Fitting an antibody to an arginine-rich zinc finger

How does a protein grip a surface crowded with arginines? Their long, flexible side chains end in a positive charge that is comfortable in water, so a partner must offer something in return: an opposite charge, a hydrogen bond, or a surface to lie against. That was the problem posed by the strands and loops of this site, on the YgiT-type zinc finger domain-containing protein from Limnochorda pilosa.

The target sequence was: MRCRCGGEQTLIHRDVVRSTTTGEEVRVGHVPHLICTRCGRTVLTPEMDRRVADAVAFAAERGATVLA

The starting binder was an antibody Fv: VH: QVQLVESGGGLIQPGGSLRLSCAVSGFTISDYYMTWVRQAPGKGLEWVSVIWLDGSTDYADSVVGRFTISRDNSKNTLYLQMNSLRAEDTAVYYCASKGYDSETGSRMNYWGQGTLVTVSS VL: DIQMTQSPSTLSASVGDRVTITCRASQSIYDYLAWYQQKPGKAPKLLIYDADNLQSGVPSRFSGSGSGTEFTLTISSLQPDDFATYYCQQDGGLPPFTFGQGTKVDIK

Folding the sequences together gives this model.
Amino acid sequence: MRCRCGGEQTLIHRDVVRSTTTGEEVRVGHVPHLICTRCGRTVLTPEMDRRVADAVAFAAERGATVLA
Amino acid sequence: QVQLVESGGGLIQPGGSLRLSCAVSGFTISDYYMTWVRQAPGKGLEWVSVIWLDGSTDYADSVVGRFTISRDNSKNTLYLQMNSLRAEDTAVYYCASKGYDSETGSRMNYWGQGTLVTVSS
Amino acid sequence: DIQMTQSPSTLSASVGDRVTITCRASQSIYDYLAWYQQKPGKAPKLLIYDADNLQSGVPSRFSGSGSGTEFTLTISSLQPDDFATYYCQQDGGLPPFTFGQGTKVDIK
């Protein structure tokens, strides 16, 4: 898979922090990202982006602030 | 705190050579791609060169074959070797870090203060 | 090579004015466009990346829009600190990372 800069992308894992609609922060751990080995740009895979959004919505309903 | 400090500018005759240095503190230069950008007195900005994370390089057409960008990761220092200098190379030379913060994904953009290179007979 | 053309080259404005600067690319650069502010004797400061993303620490009165070949930087209510020269740059894609010629914003 190729980055906008023409570099190759590889998989990494890192935490993602998102805010709920009420301003609370939710940390979702160990989320896979693609990182460009040339320019360093990172993006979530589409599947993981959707999972993070679902996890944040779930946490907002229950007041949780950390999800694995 | 991040600091980029350029040095090595000065007055040189056409055909001469200079090596610019950019000493970096506050981050590791091999984690980002680094660039040189120049600005002739009273003129706009002109991209000169880039060195990527993997060490590959690209140059503007106006300098290719004459300028060489490099880095020394052990000294956390970026270089620009300028050969066969011409009057049109007269400019303030800035080093800048580019790329993305590995933690946040946000755009990384730090600049030095610039160093003046004057090419004149 | 991609040419970047800004308009206007200069403009005069008063504090509180809405200011719009346009950048045109000679061919599509998608959203690979950055905007910079530069004051005399200082290095450029990044305002906007990827056409419309506000850089951290930049006031929200700055915004960017556009894609393809035409891009706009807007200052919604000009402040005294905003009198400067502004540059667009093809950035975030493949080199060359060409700058526009600049737009100087002067006090009216």
């Amino acid at each position: 898979m190729r980055c906008r800069c023409g570099g190759e992308q590889t998989l990494i894992h890192r935490d993602v922090v998102r805010s709920t609609t009420t301003g609370e922060e939710v940390r979702v751990g160990h989320v896979p990202h693609l990182i460009c080995t040339r320019c360093g740009r990172t993006v979530l895979t589409p599947e993981m982006d959707r999972r993070v959004a679902d996890a944040v919505a779930f946490a907002a309903e229950r007041g949780a602030t950390v999800l694995a | 705190q991040v600091q980029l400090v350029e040095s090595g500018g000065g007055l040189i005759q056409p055909g001469g050579s200079l090596r610019l240095s950019c000493a970096v503190s506050g981050f590791t230069i091999s984690d980002y791609y680094m660039t040189w950008v120049r600005q002739a007195p009273g003129k706009g900005l002109e991209w000169v060169s880039v060195i990527w994370l993997d060490g590959s390089t690209d140059y503007a057409d106006s300098v290719v074959g004459r300028f060489t960008i490099s880095r020394d990761n052990s000294k956390n220092t970026l270089y620009l070797q300028m050969n066969s200098l011409r009057a049109e190379d007269t400019a303030v030379y800035y080093c800048a870090s580019k790329g993305y913060d590995s933690e946040t994904g946000s755009r990384m953009n730090y600049w030095g203060q610039g160093t003046l290179v004057t090419v004149s007979s | 090579d991609i040419q970047m053309t800004q308009s206007p080259s200069t403009l005069s404005a008063s504090v509180g004015d809405r200011v719009t600067i346009t950048c045109r690319a000679s061919q599509s650069i998608y959203d690979y466009l950055a905007w910079y502010q530069q004051k005399p004797g200082k290095a450029p400061k990044l305002l906007i990346y990827d056409a419309d993303n506000l850089q951290s620490g930049v006031p929200s009165r700055f915004s960017g829009s556009g894609s393809g070949t035409e891009f706009t930087l807007t200052i919604s209510s000009l402040q005294p600190d905003d009198f400067a020269t502004y540059y667009c740059q093809q950035d975030g894609g493949l080199p060359p990372f060409t700058f526009g010629q600049g737009t100087k914003v002067d006090i009216k």

Every structure and binding verdict here came from computation, with nothing measured experimentally. Binder residues are labelled heavy or light and numbered sequentially along each chain; all other residues are the target's. Each mutant was made from the incumbent, the best design at that point, and compared with it.

At the start, heavy Tyr33, Trp52 and Leu53 gathered around the target's Arg38–Cys39 loop, and heavy Tyr100 lay against Gly40 and Arg41. Heavy Asp58 formed a salt bridge with Arg38, as did light Asp50 with Arg4 and Arg41.

The first mutant, heavy G99K with heavy T104V, was predicted to gain affinity. Heavy Gly99 had only grazed Cys39, whereas the lysine rested on Gly40. Heavy Leu53 also reached Gly40, and heavy Tyr100 added contact with Val43 and a backbone hydrogen bond to Thr42. Heavy position 104 stayed off the target, making the lysine the likelier contributor, though neither change was tested alone. Both were kept.

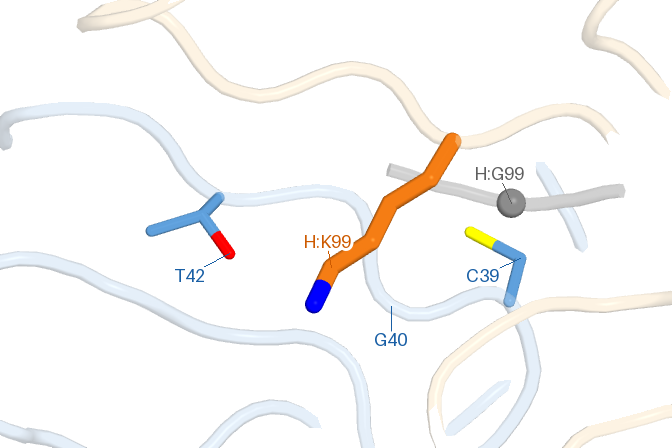
Heavy G99K is shown with the old side chain in gray, the new one in orange, and target Cys39, Gly40 and Thr42 in blue. Throughout, dashed lines are the polar contacts of just the one model drawn; the discussion ignores those that don't recur across predictions.

For the binder carrying heavy E103S and G105A, modelled association was disfavored relative to the incumbent. Heavy Glu103 had lain against Arg14 and Val16 and formed a salt bridge with Arg18. Backbone hydrogen bonds from heavy Ser102 and Ser103 to Arg18 apparently did not compensate, and the alanine found no lasting contact.

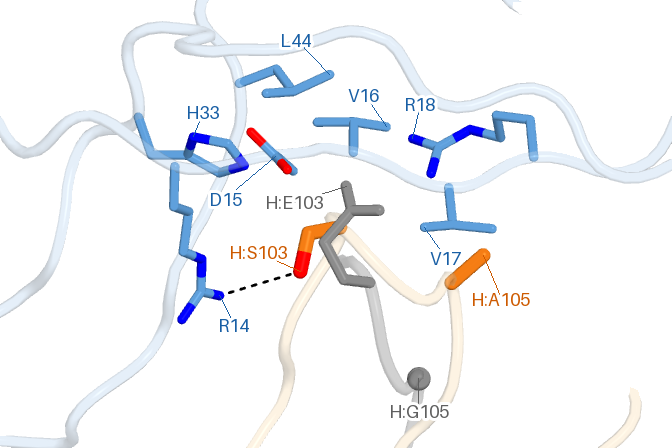
Heavy E103S and G105A appear with target Arg14, Val16 and Arg18.

Given heavy R107E, predicted binding rose, and the change was carried forward. Neither side chain held on to the target, so contacts did not explain the gain. Reversing a positive charge may have improved longer-range attraction to this basic site.

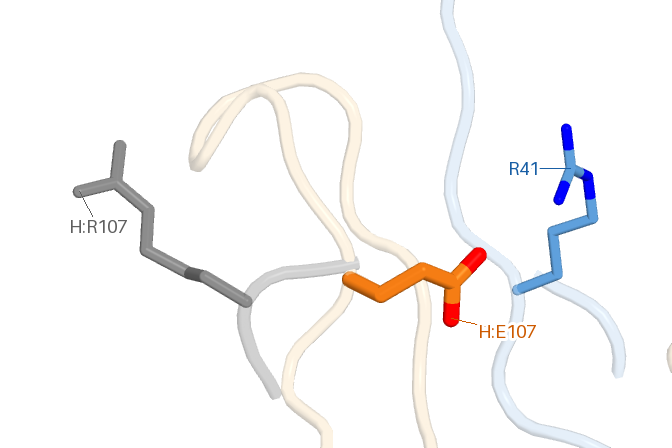
Heavy R107E is shown with target Arg41, the old binder laid onto the new pose.

Heavy G105A with light Y32I and D91N was, by prediction, a setback. The isoleucine kept the tyrosine's contact with Arg4, but light Asp91's faint touch there disappeared, as did light Gly92's backbone hydrogen bond. The alanine remained unengaged. Removing an acid near Arg4 may have hurt, although the three changes were not separated.

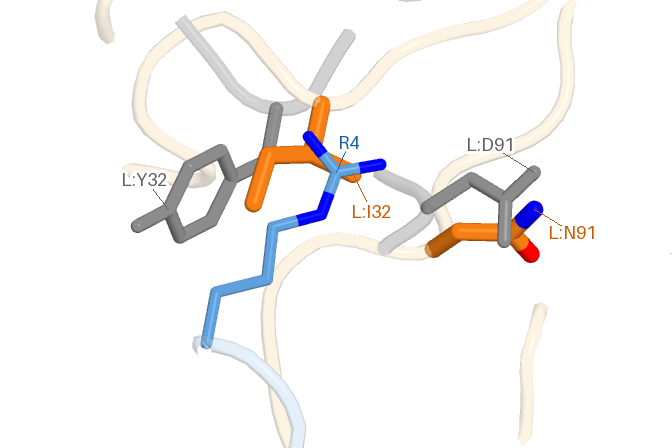
Light Y32I and D91N appear beside target Arg4.

When heavy E103S was introduced alone, the model showed looser binding. The serine hydrogen-bonded to Arg14, touched His33 and made a backbone hydrogen bond to Arg18. These contacts seemed a poor trade for the glutamate's packing and salt bridge, at least in this version of the loop.

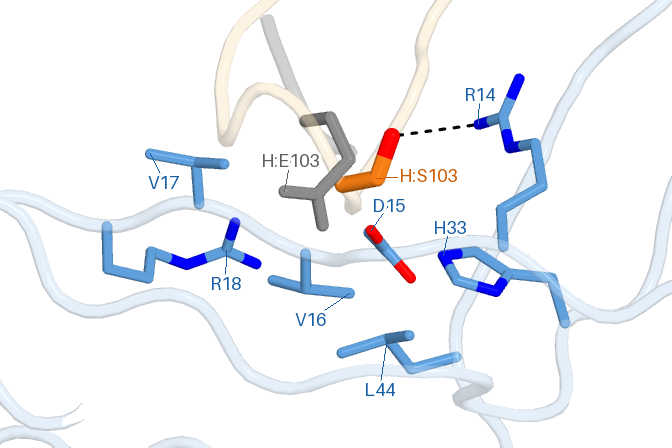
Heavy E103S is shown among target Arg14, Arg18 and His33.

Compared with the incumbent, the binder carrying light D31N showed essentially no change in predicted affinity and was not adopted. Light Asp31 had paired with Arg4 at the start but no longer did, so there was probably little to lose. A new hydrogen bond from heavy Ser56 to Arg38 brought no evident benefit.

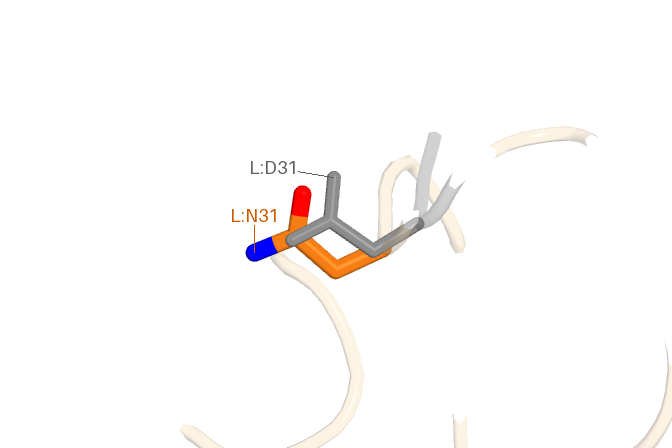
Light D31N is shown with no target residue close enough to draw.

The heavy E103L mutant was computed to lose affinity. Leucine preserved the packing against Arg14 and Val16 but could not form the salt bridge with Arg18. This suggested that the glutamate's charge mattered in this incumbent, beyond its bulk.

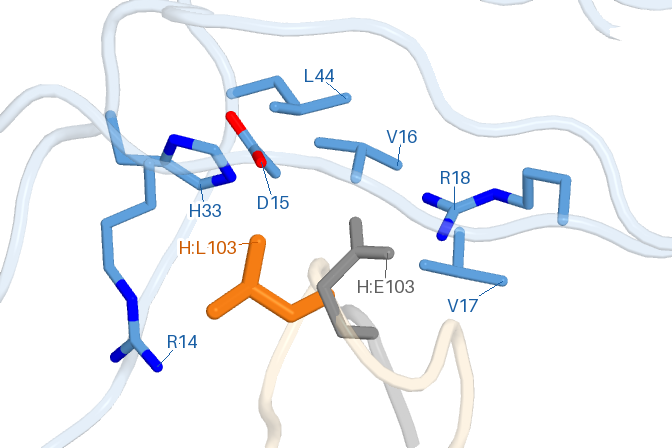
Heavy E103L appears with target Arg14, Val16 and Arg18.

For the binder carrying heavy E103S, G105A and N109D, predicted association was favored, and all three changes were kept. The serine made backbone hydrogen bonds with Val17 and Arg18, and the alanine now leaned on Arg18. Heavy Lys99 bonded to the Gly40 backbone, heavy Asp101 bonded to Thr42, and heavy Leu53 reached Thr37. Gone were the salt bridges to Arg14 and Arg18, heavy Tyr100's contact with Val43 and light Gly92's bond to Arg4.

The same serine and alanine had fared worse earlier, without heavy Glu107 and Asp109. Perhaps those added acids let the loop trade salt bridges for a closer backbone fit. Heavy Asp109 itself made no steady contact and was never tested alone.

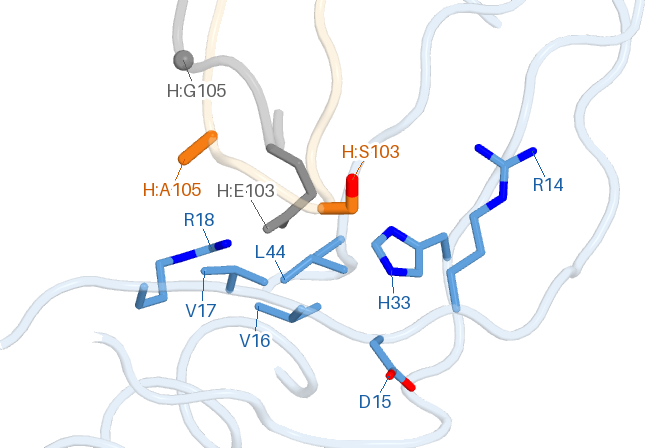
Heavy E103S and G105A are shown with target Arg14, Val17 and Arg18.

Given heavy W52F, heavy D101G and light L94I, computed binding dropped sharply. The phenylalanine still covered Arg38 and Cys39, and the isoleucine sat more firmly on Cys5, but the pose shifted. Glycine forfeited the hydrogen bond to Thr42, heavy Asp58 lost its salt bridge with Arg38, and heavy Lys99 lost its bond to Gly40. A smaller ring or a more flexible loop could have unsettled this network.

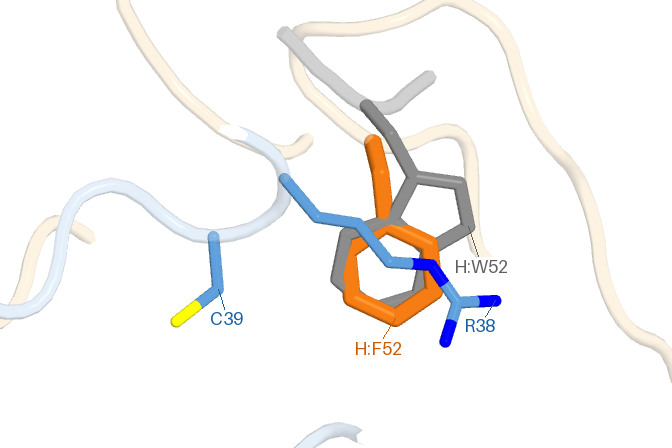
Heavy W52F appears beside target Arg38 and Cys39.

Light L94E was likely a wash, according to the model, and the incumbent stood. The leucine had only brushed Cys5. The glutamate brushed both Cys5 and Arg38 without forming a salt bridge, so merely placing an acid near an arginine seemed insufficient.

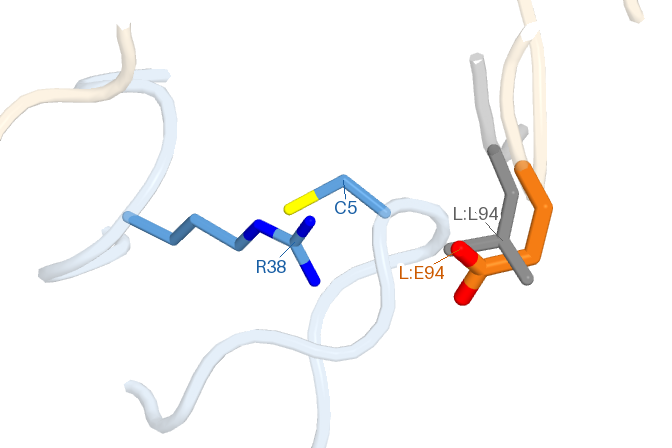
Light L94E is shown with target Cys5 and Arg38.

When light Y32I and F97V were introduced, the prediction was tighter binding, and both joined the incumbent. Isoleucine lay against Arg4 as tyrosine had, while light position 97 had no stable contact before or after. The contacts therefore left the gain unexplained, and light Y32I had now appeared in both a losing and a winning combination.

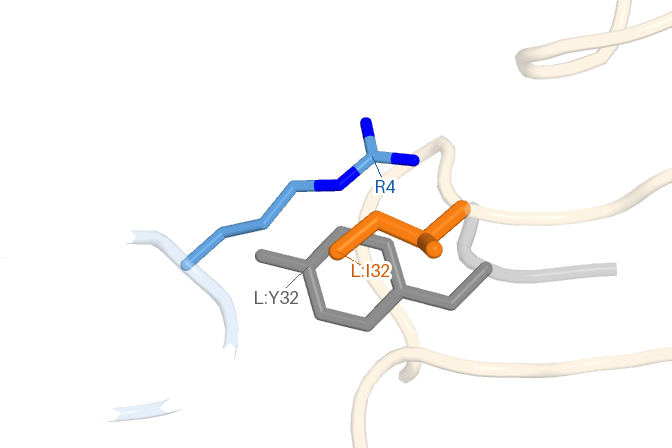
Light Y32I appears next to target Arg4.

Compared with the incumbent, the binder carrying heavy K98R showed about the same computed affinity and was set aside. The lysine had not engaged the target, and the arginine brought its positive charge near Arg4, offering no obvious attraction.

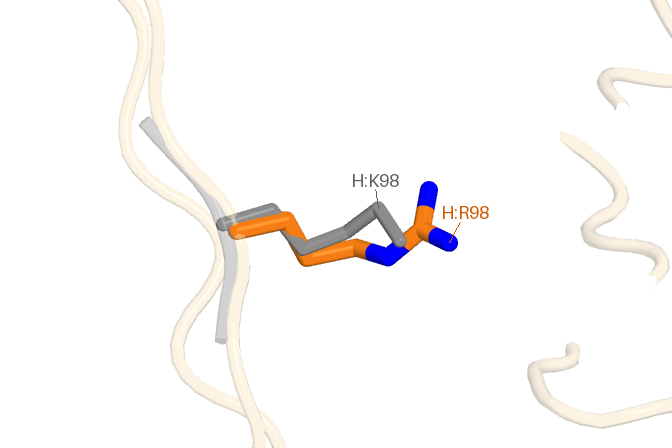
Heavy K98R is shown with no target residue in drawing range.

The mutant with heavy K99D and light I32G was predicted to lose a great deal of affinity. Aspartate bonded to the Arg41 backbone but gave up the lysine's bond to Gly40 and its packing on Gly40 and Arg41. Glycine scarcely reached Arg4, and heavy Ser102 lost hydrogen bonds to His33 and Thr42. New salt bridges from light Asp31 and Asp91 to Arg4 did not rescue it, suggesting that fit outweighed added charge.

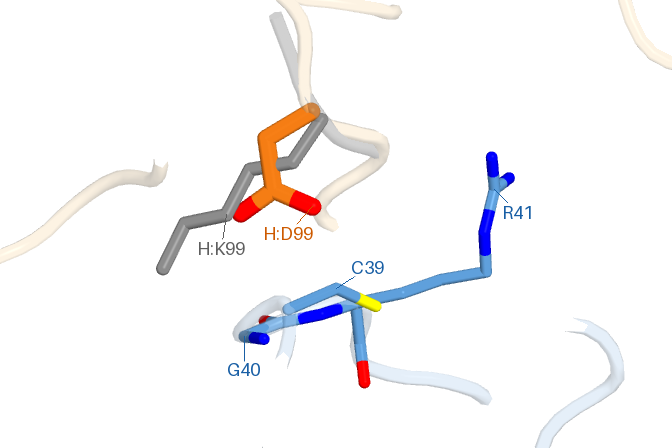
Heavy K99D appears with target Cys39, Gly40 and Arg41.

For the binder carrying heavy K98R and light G93K, modelled association was on par with the incumbent, which stayed. The arginine again approached the like charge of Arg4, and the new lysine found no partner. Extra positive charge was apparently tolerated at this fringe.

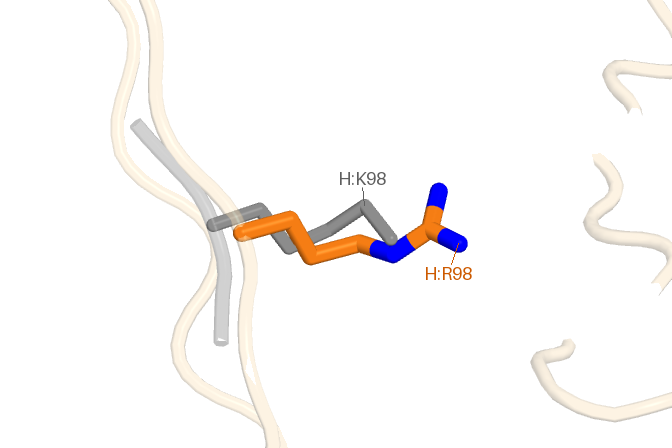
Heavy K98R is shown without target residues, none being close enough to draw.

Given heavy Y100D, predicted binding dropped steeply. The tyrosine had lain along Arg41 while its backbone paired with that of Thr42; with aspartate, no reliable binding arrangement emerged. An aromatic ring offers arginine a broad face to rest against, which a short acid presumably could not replace.

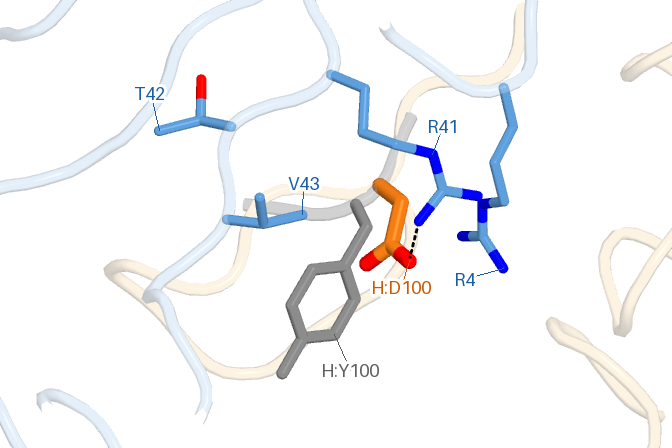
Heavy Y100D appears with target Arg4, Arg41, Thr42 and Val43.

Light Y30S, Q55Y and G93K together were expected to be a wash and were not retained. None of these positions held a contact before or after, consistent with their lying outside the working interface.

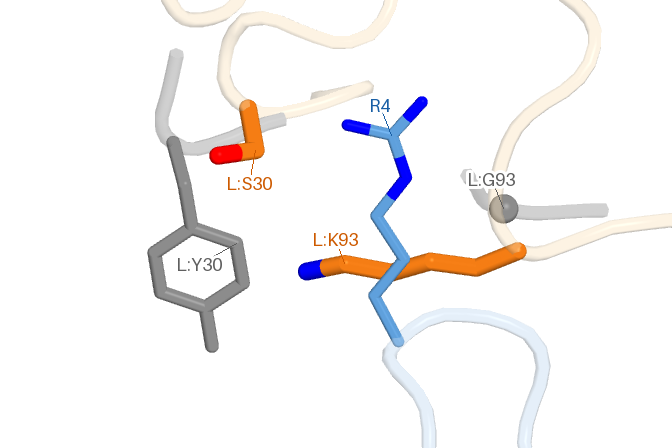
Light G93K and Y30S are shown with target Arg4.

The best design overall thus carried heavy G99K, E103S, T104V, G105A, R107E and N109D, with light Y32I and F97V. It was predicted to bind far better than the start, with moderate confidence in the modelled interface.

Its sequence was: VH: QVQLVESGGGLIQPGGSLRLSCAVSGFTISDYYMTWVRQAPGKGLEWVSVIWLDGSTDYADSVVGRFTISRDNSKNTLYLQMNSLRAEDTAVYYCASKKYDSSVASEMDYWGQGTLVTVSS VL: DIQMTQSPSTLSASVGDRVTITCRASQSIYDILAWYQQKPGKAPKLLIYDADNLQSGVPSRFSGSGSGTEFTLTISSLQPDDFATYYCQQDGGLPPVTFGQGTKVDIK

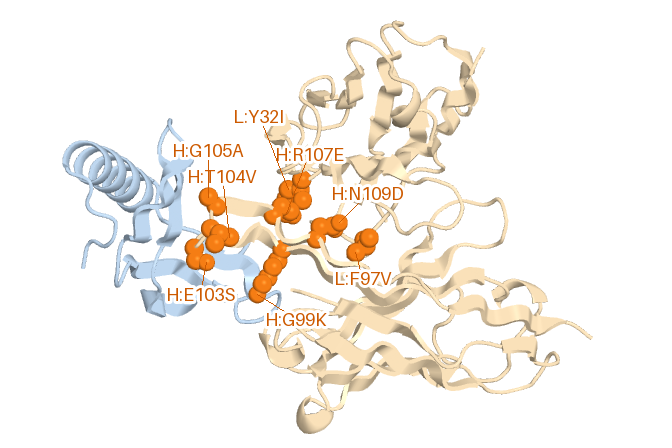
The final complex shows the target in pale blue and the binder in pale orange, with side chains that differ from the start as orange spheres.

What, then, did this target want? The predictions favored aromatic and aliphatic cover for Arg38 and Cys39 from heavy Tyr33, Trp52 and Leu53, with acids at heavy 58 and light 50 to pair with arginines. They favored a long side chain at heavy 99 and an aromatic ring at heavy 100 over Gly40 and Arg41, hydrogen-bonding residues at heavy 101 and 102 against Thr42, and enough bulk at light 32 to meet Arg4. Near Arg18, glutamate served at heavy 103, and serine prevailed only alongside heavy Ala105, Glu107 and Asp109.

The predictions disfavored combinations that put glycine at heavy 101 or light 32, and mutants with a short acid at heavy 99 or 100. Even on this basic surface, added negative charge seemed useful only where it left the central packing intact.